# Side-chain swaps in a minibinder against a rhodanese-like protein

The binder covers a broad surface of helices and loops, where exposed hydrophobic side chains lie among lysines and glutamates. That surface belongs to a rhodanese-like protein from Desulfurobacteriaceae, and the binder is a helical miniprotein of 90 residues.

Target sequence: MLKEKIMKMDIEFLASGGHKIGVDKFIELWKSGKAIMLDVRFKEEVNLCSFNFGINIPLDQLPQNLDKIPKDKLVATFCPEKIRATLAYAYLISEGFENVKILATSAADLADKIRPGLIRKLKESDR

Starting binder: GISARAIKNIIISFTDLDKKDEELIEQFLARIFEKNKLSAKEAIKLALLFVVELAEAYYGEDELSKEEVRAIEDFVYEIFPSEVEEEEDD

Folding the sequences together gives this model.
């Protein structure tokens, strides 16, 4: 429940990033099928720069689309400025999602982490 | 007490959001408050979460130190002093 979780967010929890997940750990879990990214950016943003780590549900459409979000995986919420991702994090917890983290990245940092490895894997599958 | 508008006002004091983004933030916060019936102490914790994330984004830091988070907590309590009187007695 959201109340219990936010009351446990003391200085130690927040300073250690207990509510967040870093890009390297997220990609590890995503590759193993244990995590997905919930991209809450608007469609216009995703049309310009798409990441294929999960699903896109613009924040204003999130209440009507909860059935599209798996409850058996880590859901890492993403937006480039943190505000929308933090709203989605709190909202999903309030709706009964137990395994939610804020993805601690910018769009640029995310792209830098995957470029050589992802491109190589895509080219190998084309062969 | 502390409301969805109050937390939104804190957020916009740290960012230049357009009107559409402000309305979306307030609308979503109101959904959270309505569903969970947050107390003043719980709403302060929610506000603290947002300020921590905003401070990290603005200062370009990967993580804040305990001292920085405590300063943010002190700042949030200065905004809502009447709602935290019981905690200050501890």
């Amino acid at each position: 429940m959201l109340k219990e979780k936010i009351m446990k967010m003391d200085i130690e929890f927040l300073a250690s990033g207990g509510h967040k997940i870093g890009v390297d750990k997220f990609i590890e879990l995503w590759k193993s099928g244990k995590a997905i990214m919930l991209d809450v950016r608007f469609k216009e943003e995703v049309n310009l720069c798409s990441f294929n780590f999960g699903i896109n549900i613009p924040l204003d459409q999130l209440p009507q689309n909860l059935d599209k979000i798996p409850k058996d995986k880590l859901v890492a919420t993403f937006c480039p400025e943190k505000i929308r991702a933090t709203l989605a994090y709190a909202y999903l917890i309030s709706e009964g999602f137990e395994n939610v983290k804020i993805l601690a990245t910018s769009a640029a940092d995310l792209a830098d982490k995957i470029r050589p490895g992802l491109i190589r894997k895509l080219k190998e599958s084309d062969r | 007490g502390i409301s969805a508008r109050a937390i939104k006002n804190i957020i916009i004091s740290f960012t230049d959001l357009d009107k559409k983004d402000e309305e979306l933030i307030e609308q979503f916060l109101a959904r959270i408050f309505e569903k969970n019936k947050l107390s003043a102490k719980e709403a302060i914790k929610l506000a603290l979460l947002f300020v921590v994330e905003l401070a990290e984004a603005y200062y370009g830091e990967d993580e804040l130190s305990k001292e920085e988070v405590r300063a943010i907590e002190d700042f949030v309590y200065e905004i809502f002093p009447s709602e935290v009187e019981e905690e200050e007695d501890d």

All structures and binding changes here come from a computational assessment of predicted interfaces, not from measurement. Each candidate is compared with the parent sequence, meaning the best design so far, and its swaps are dropped unless it improves on that parent.

## K45A and F50R

What happens when binder helix 3 takes K45A and F50R?

The pair is computed to be strongly unfavorable, leaving no reliable binding pose. In the parent, K45 lies against target I6 and M7 and hydrogen-bonds to the M9 backbone, while F50 covers target T86 and L87. Alanine cannot make that bond, and arginine brings charge to a largely nonpolar patch. Either could be responsible.

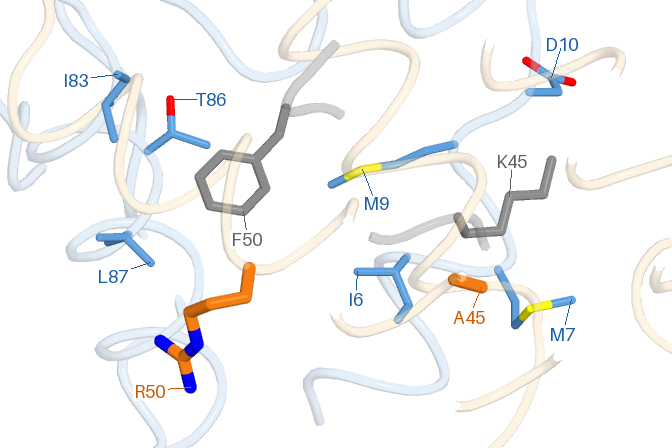
F50R and K45A overlaid on the parent's pose, with old side chains gray, new ones orange, and target residues including M7, M9, T86 and L87 blue. These views use one predicted model apiece and draw its polar contacts as dashes; the text goes by what most predictions agree on, which may be fewer bonds.

## K45Y and E53D

Does the same helix accept K45Y with E53D?

These swaps are expected to hurt. Binder Y45 touches target I6, M7 and M9 but loses the backbone hydrogen bond. The shorter D53 hydrogen-bonds to target H19 and T86, yet gives up the K82 salt bridge and contact with K20 and I102. Reach may matter as much as charge.

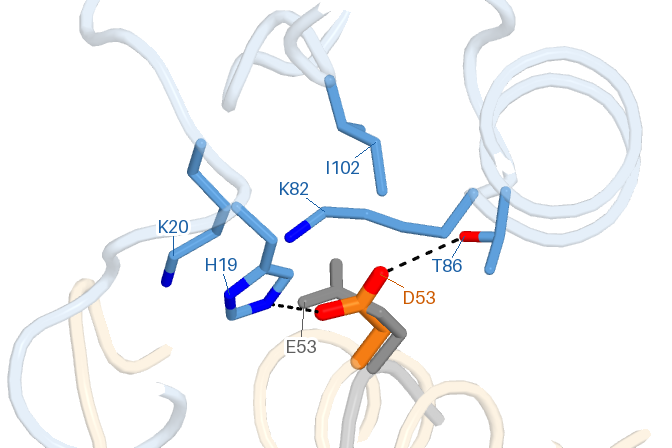
E53D beside target H19, K82 and T86.

## F28H and K41F

How do F28H in helix 2 and K41F in helix 3 fare?

The computed effect is about neutral, so the parent sequence stays. Binder H28 loses target L62 and Y91 but hydrogen-bonds to the L59 backbone, and F41 rests on target M7, which lysine only grazes. Gains and losses may cancel.

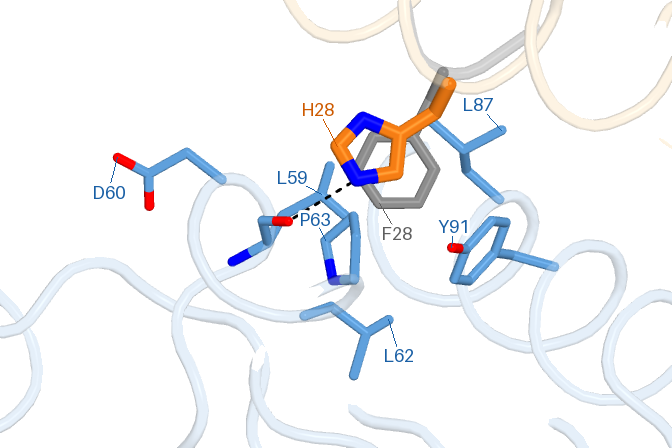
F28H among target L59, P63, L87 and Y91.

## N36K and F50L

What follows from N36K, at the end of helix 2, combined with F50L?

The combination is expected to hurt badly, and no dependable complex emerges. Parent N36 touches target L2 and has a backbone hydrogen bond to target K3. A longer, positive side chain may fit poorly there, but the smaller residue facing target T86 and L87 confounds that reading.

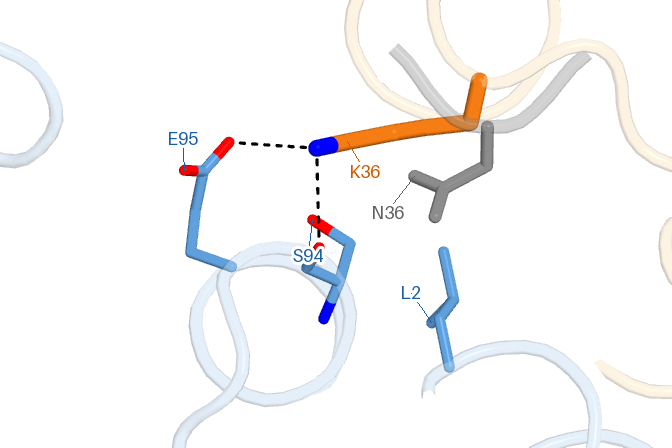
N36K near target L2, S94 and E95.

## D21Q and L29R

Is helix 2 better with D21Q and L29R?

This candidate is computed to be unfavorable. Binder Q21 trades a faint contact with target F42 for faint ones with E81 and R84. R29 loses leucine's hold on target L87, and binder I11 leaves target I83. Reduced hydrophobic packing is the likely cost.

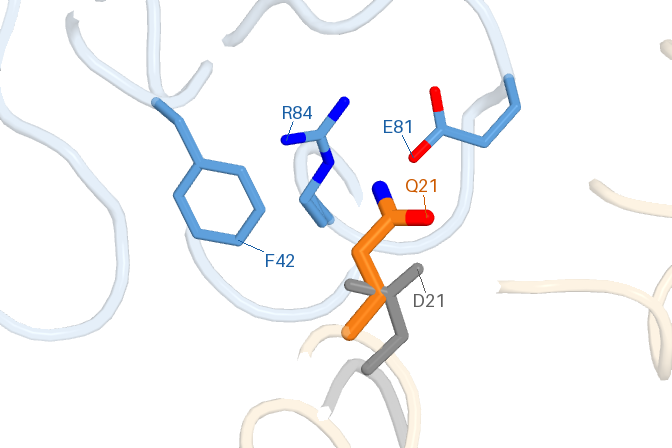
D21Q with target F42, E81 and R84.

## L29E and E42I

What if L29E adds an acid to helix 2 while E42I removes one from helix 3?

The exchange is computed to be highly unfavorable, with no trustworthy placement of the binder. Parent L29 contacts target L87, and E42 forms a salt bridge with target K3. Both swaps plausibly mismatch their partners, offering charge to a leucine and hydrocarbon to a lysine.

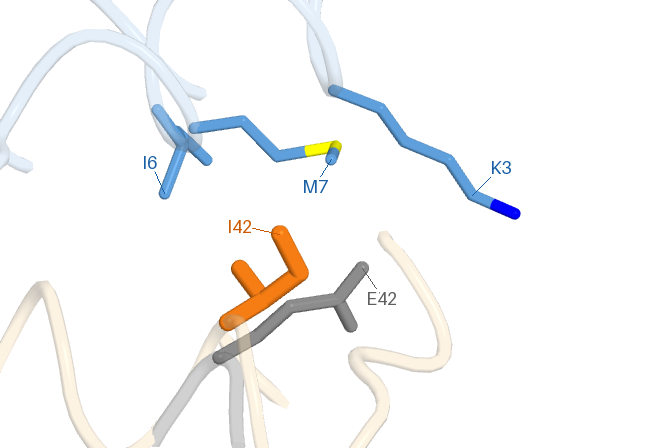
E42I beside target K3, I6 and M7.

## I32V and E42P

How does the binder respond to I32V in helix 2 and E42P in helix 3?

Together they are expected to hurt. The smaller V32 keeps target Y91 but loses A90. P42 still touches target K3 and M7, without the salt bridge. Binder K45 and L49 also lose their links to target M9, perhaps because proline disturbs the helix.

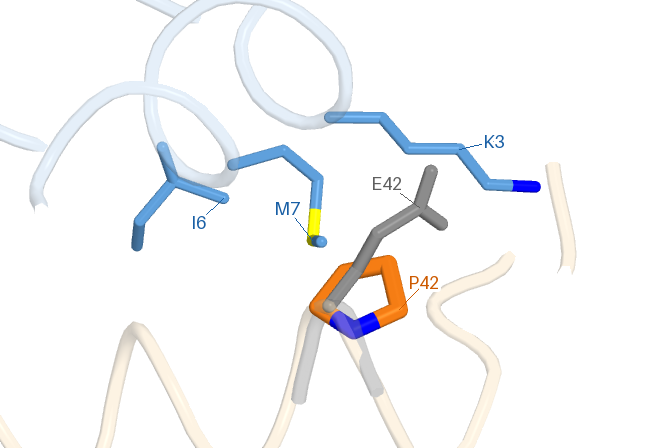
E42P facing target K3, I6 and M7.

## K35Y and E73P

What do K35Y in helix 2 and E73P in helix 4 bring?

Their computed effect is unfavorable. Binder Y35 only brushes target E95, where lysine makes a salt bridge. P73 retains contact with target I11, but hydrogen bonds from binder K45 and D62 disappear. New packing elsewhere apparently fails to compensate.

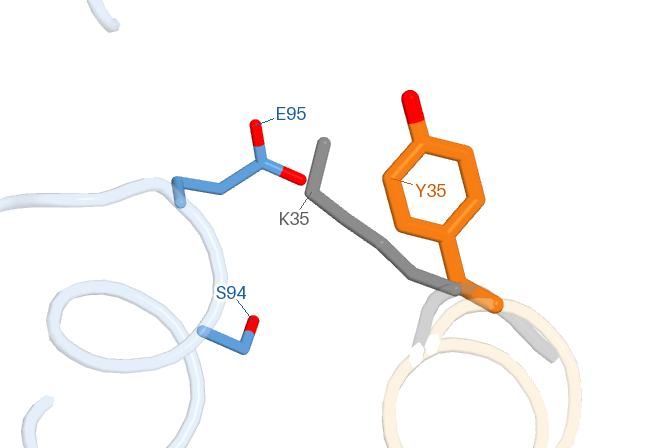
K35Y next to target S94 and E95.

## L24T and L49V

Can leucines in helices 2 and 3 be shortened by L24T and L49V?

Doing so is expected to hurt severely, and the binding pose becomes uncertain. Parent L24 meets target F42, L59 and D60, while L49 nestles among target M9, H19, T86 and Y89. Shorter, beta-branched residues probably fill these sites poorly, and they generally suit helices less well.

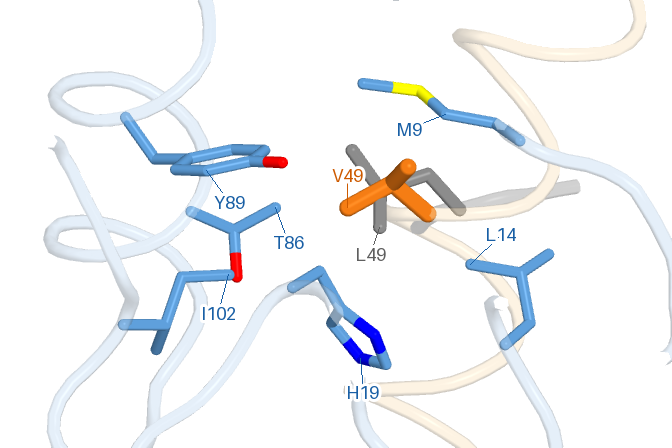
L49V among target M9, H19, T86 and Y89.

## L17I and N36R

What comes of pairing the loop swap L17I with N36R?

The result is computed to be strongly unfavorable, without a credible docked structure. In the parent, L17 touches target I83 and N36 touches target L2. Arginine, like lysine, adds length and positive charge near target K3, although the altered branching at binder position 17 could also contribute.

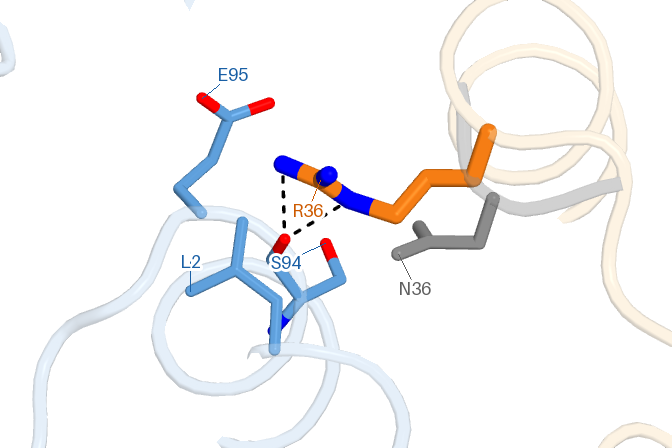
N36R near target L2, S94 and E95.

## L24I and E42M

Do the nonpolar replacements L24I and E42M suit the binder?

They are expected to hurt greatly. Binder I24 only skims target F42 and L59 and loses D60. M42 adds target I6 but forfeits the K3 salt bridge, while hydrogen bonds from binder K37 and K45 vanish. Even leucine's isomer seems an imperfect substitute, though the swaps' costs cannot be separated.

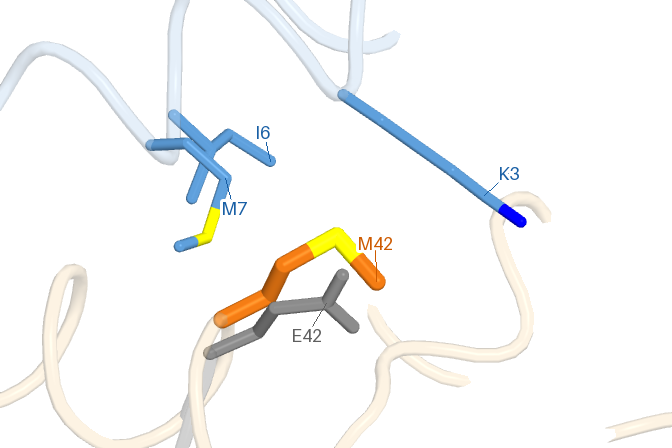
E42M beside target K3, I6 and M7.

## D21K and D62Y

What happens with D21K in helix 2 and D62Y in the loop after helix 3?

The pair is computed to be favorable, and both swaps enter the parent sequence. Binder Y62 keeps the backbone hydrogen bond to target K20, lies against A104 and T105, and hydrogen-bonds to the S106 backbone. Tyrosine's ring and hydroxyl suit such a mixed surface.

Binder K21 settles against target F42, which aspartate hardly reaches, and the binder's own K20 joins it. These gains appear to outweigh the nearby like charge of target R84 and the loss of binder I32's contact with target A90. Neither swap can take sole credit.

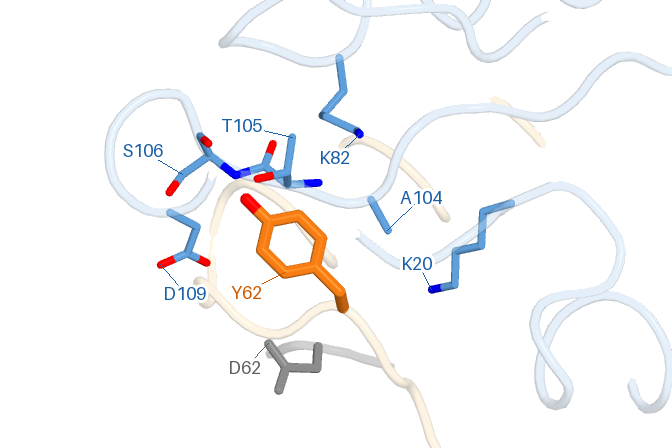
D62Y with target K20, A104, T105 and S106.

## N36K and Y62D

How does this parent take N36K alongside the reversal Y62D?

A strongly unfavorable change is computed, with no well-defined complex. Aspartate removes the ring that meets target A104 and T105, while lysine replaces the asparagine beside target L2. The starting binder docks with D62, so suspicion leans toward N36K.

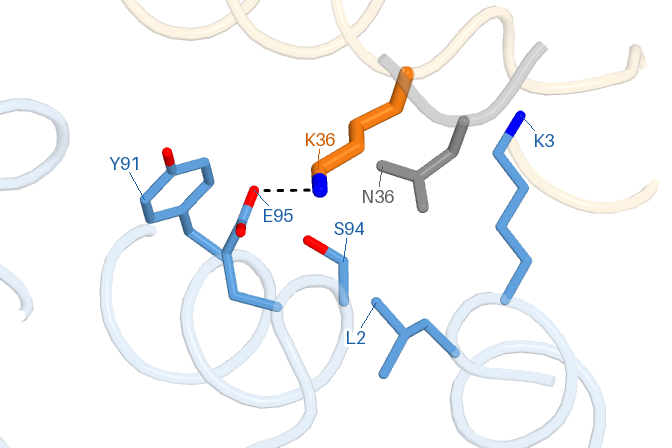
N36K near target L2, K3, Y91 and E95.

## N36K and A71V

What if N36K comes with A71V in helix 4?

This is expected to hurt badly, and the binder again lacks a reliable pose. Parent A71 has no lasting target contact, which points to the swap beside target L2, although valine could affect the binder's own fold.

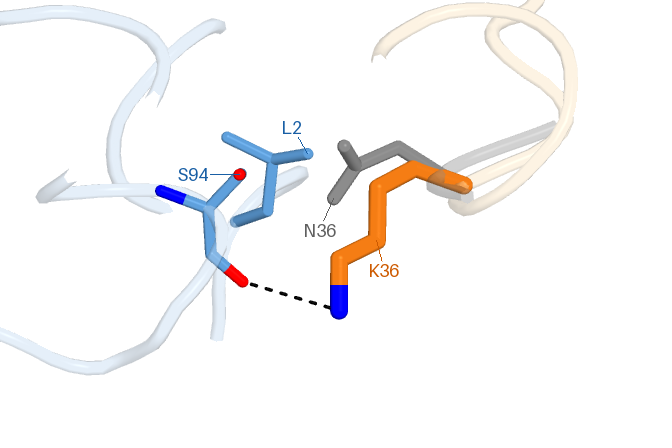
N36K with target L2 and S94.

## I32L and F50L

What do I32L and F50L do in helices 2 and 3?

They are expected to help, and both are carried forward. Binder L32 regains target A90 while keeping Y91. L50 retains target T86 and L87 and adds I83. Binder K35 also gains target Y91, and E53 gains target T86. Leucine's shape seems to fit this largely hydrophobic helix, though the credit is joint. The earlier failure of F50L with N36K now looks more attributable to the lysine.

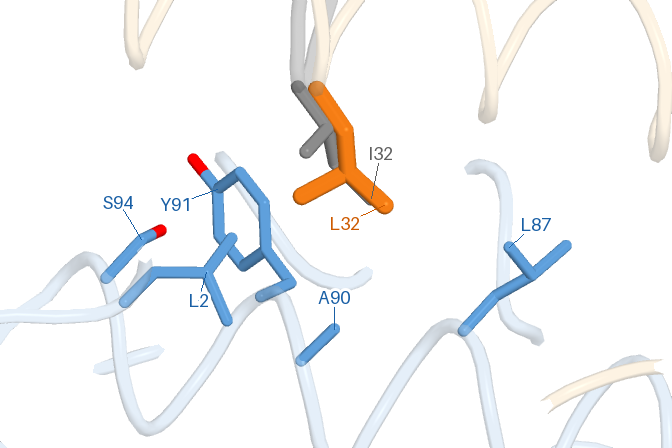
I32L among target L87, A90 and Y91.

## N36K and E42M

Does the updated parent accommodate N36K with E42M?

The pairing is computed to be very unfavorable and yields no convincing pose. It replaces both the asparagine against target L2 and the glutamate paired with target K3. Adding positive charge while removing negative charge may repel this end of the target.

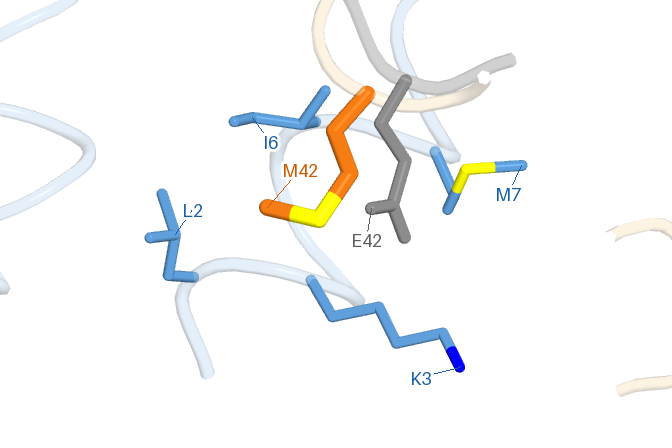
E42M near target L2, K3, I6 and M7.

## E42M and K66A

How does E42M fare with K66A in helix 4?

These swaps are expected to hurt. Binder M42 again gains target I6 and loses the K3 salt bridge. A66 loses the bridge to target E12 and only grazes target I11 and A15. Extra nonpolar contact seemingly cannot replace the charge pairs.

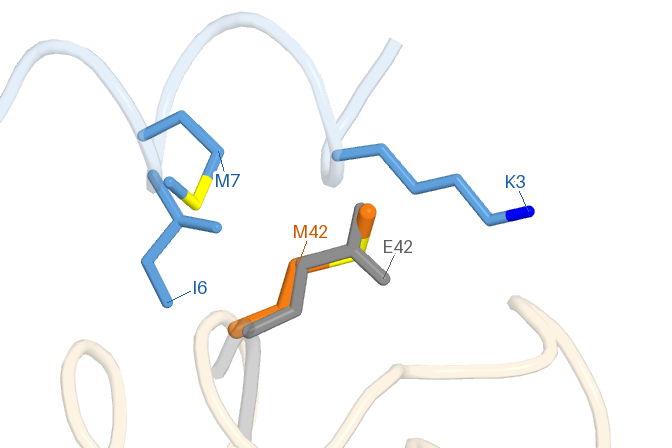
E42M facing target K3, I6 and M7.

## N36K and K45R

What about N36K with the charge-preserving K45R?

The computed outcome is highly unfavorable, and the binder cannot be placed with confidence. Arginine might not reproduce the hydrogen bond from binder K45 to the target M9 backbone. However, every candidate carrying N36K behaves this way, so little can be inferred about K45R.

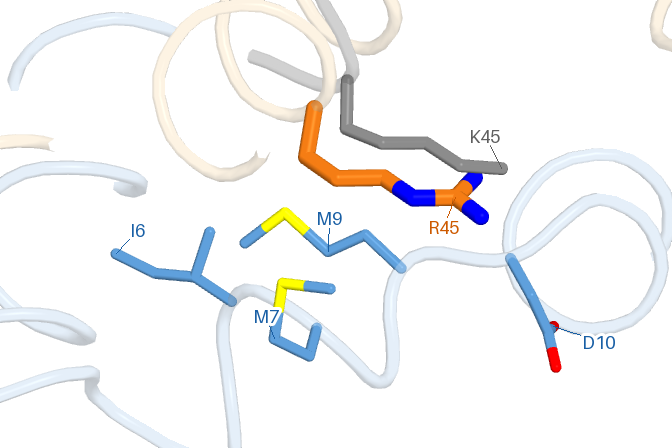
K45R beside target I6, M7, M9 and D10.

## T15E and E42M

Where does the loop swap T15E lead when combined with E42M?

The two are expected to hurt severely, leaving the bound arrangement unresolved. Methionine cannot form the salt bridge to target K3, but parent T15 has no persistent target contact, so the contacts do not explain the size of the loss.

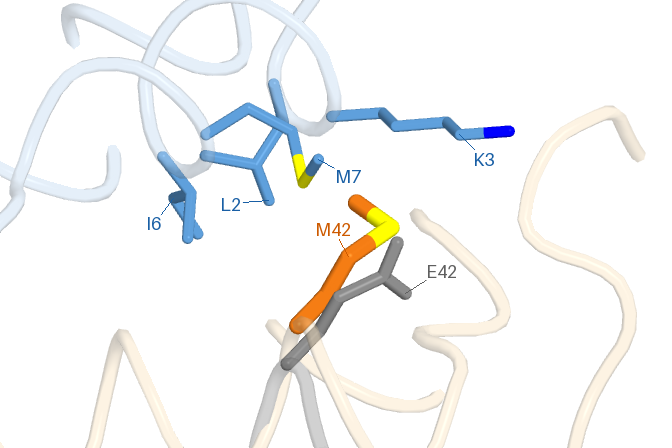
E42M with target L2, K3, I6 and M7.

## D21K, I32L, F50L and D62Y together

The best design carries these four swaps. It is computed to be far more favorable than the start, with a confidently predicted interface.

Final binder: GISARAIKNIIISFTDLDKKKEELIEQFLARLFEKNKLSAKEAIKLALLLVVELAEAYYGEYELSKEEVRAIEDFVYEIFPSEVEEEEDD

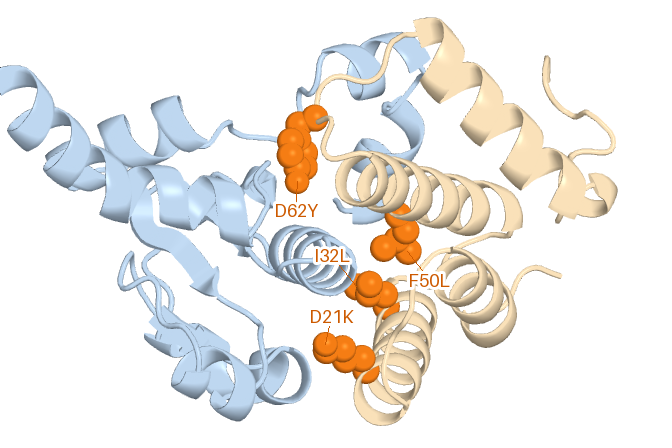
The whole final complex, with the target pale blue, the binder pale orange, and side chains changed by D21K, I32L, F50L and D62Y as orange spheres.

The predictions favor a hydrophobic center, with binder L24, F28, L29, L32, L49 and L50 covering target L59 and the helix from I83 to Y91. They also favor tyrosine at binder position 62, against the target's A104 to S106 loop, together with lysine at 21, which in the final model meets target F42 and forms a salt bridge with E45.

Around that center, the favored design keeps complementary charges: binder K35 with target E95, E42 with target K3, E53 with target K82, and K66 with target E12. Binder K45 supplies a hydrogen bond to the target backbone, and N36 stays small and neutral.

Because all swaps come in pairs, rules for single positions remain inferences. The predictions argue most consistently against long, positive side chains at binder position 36 and against removing the acid at 42. They also disfavor charge at 29, beta-branched replacements at 24 and 49, and prolines in the contacting helices.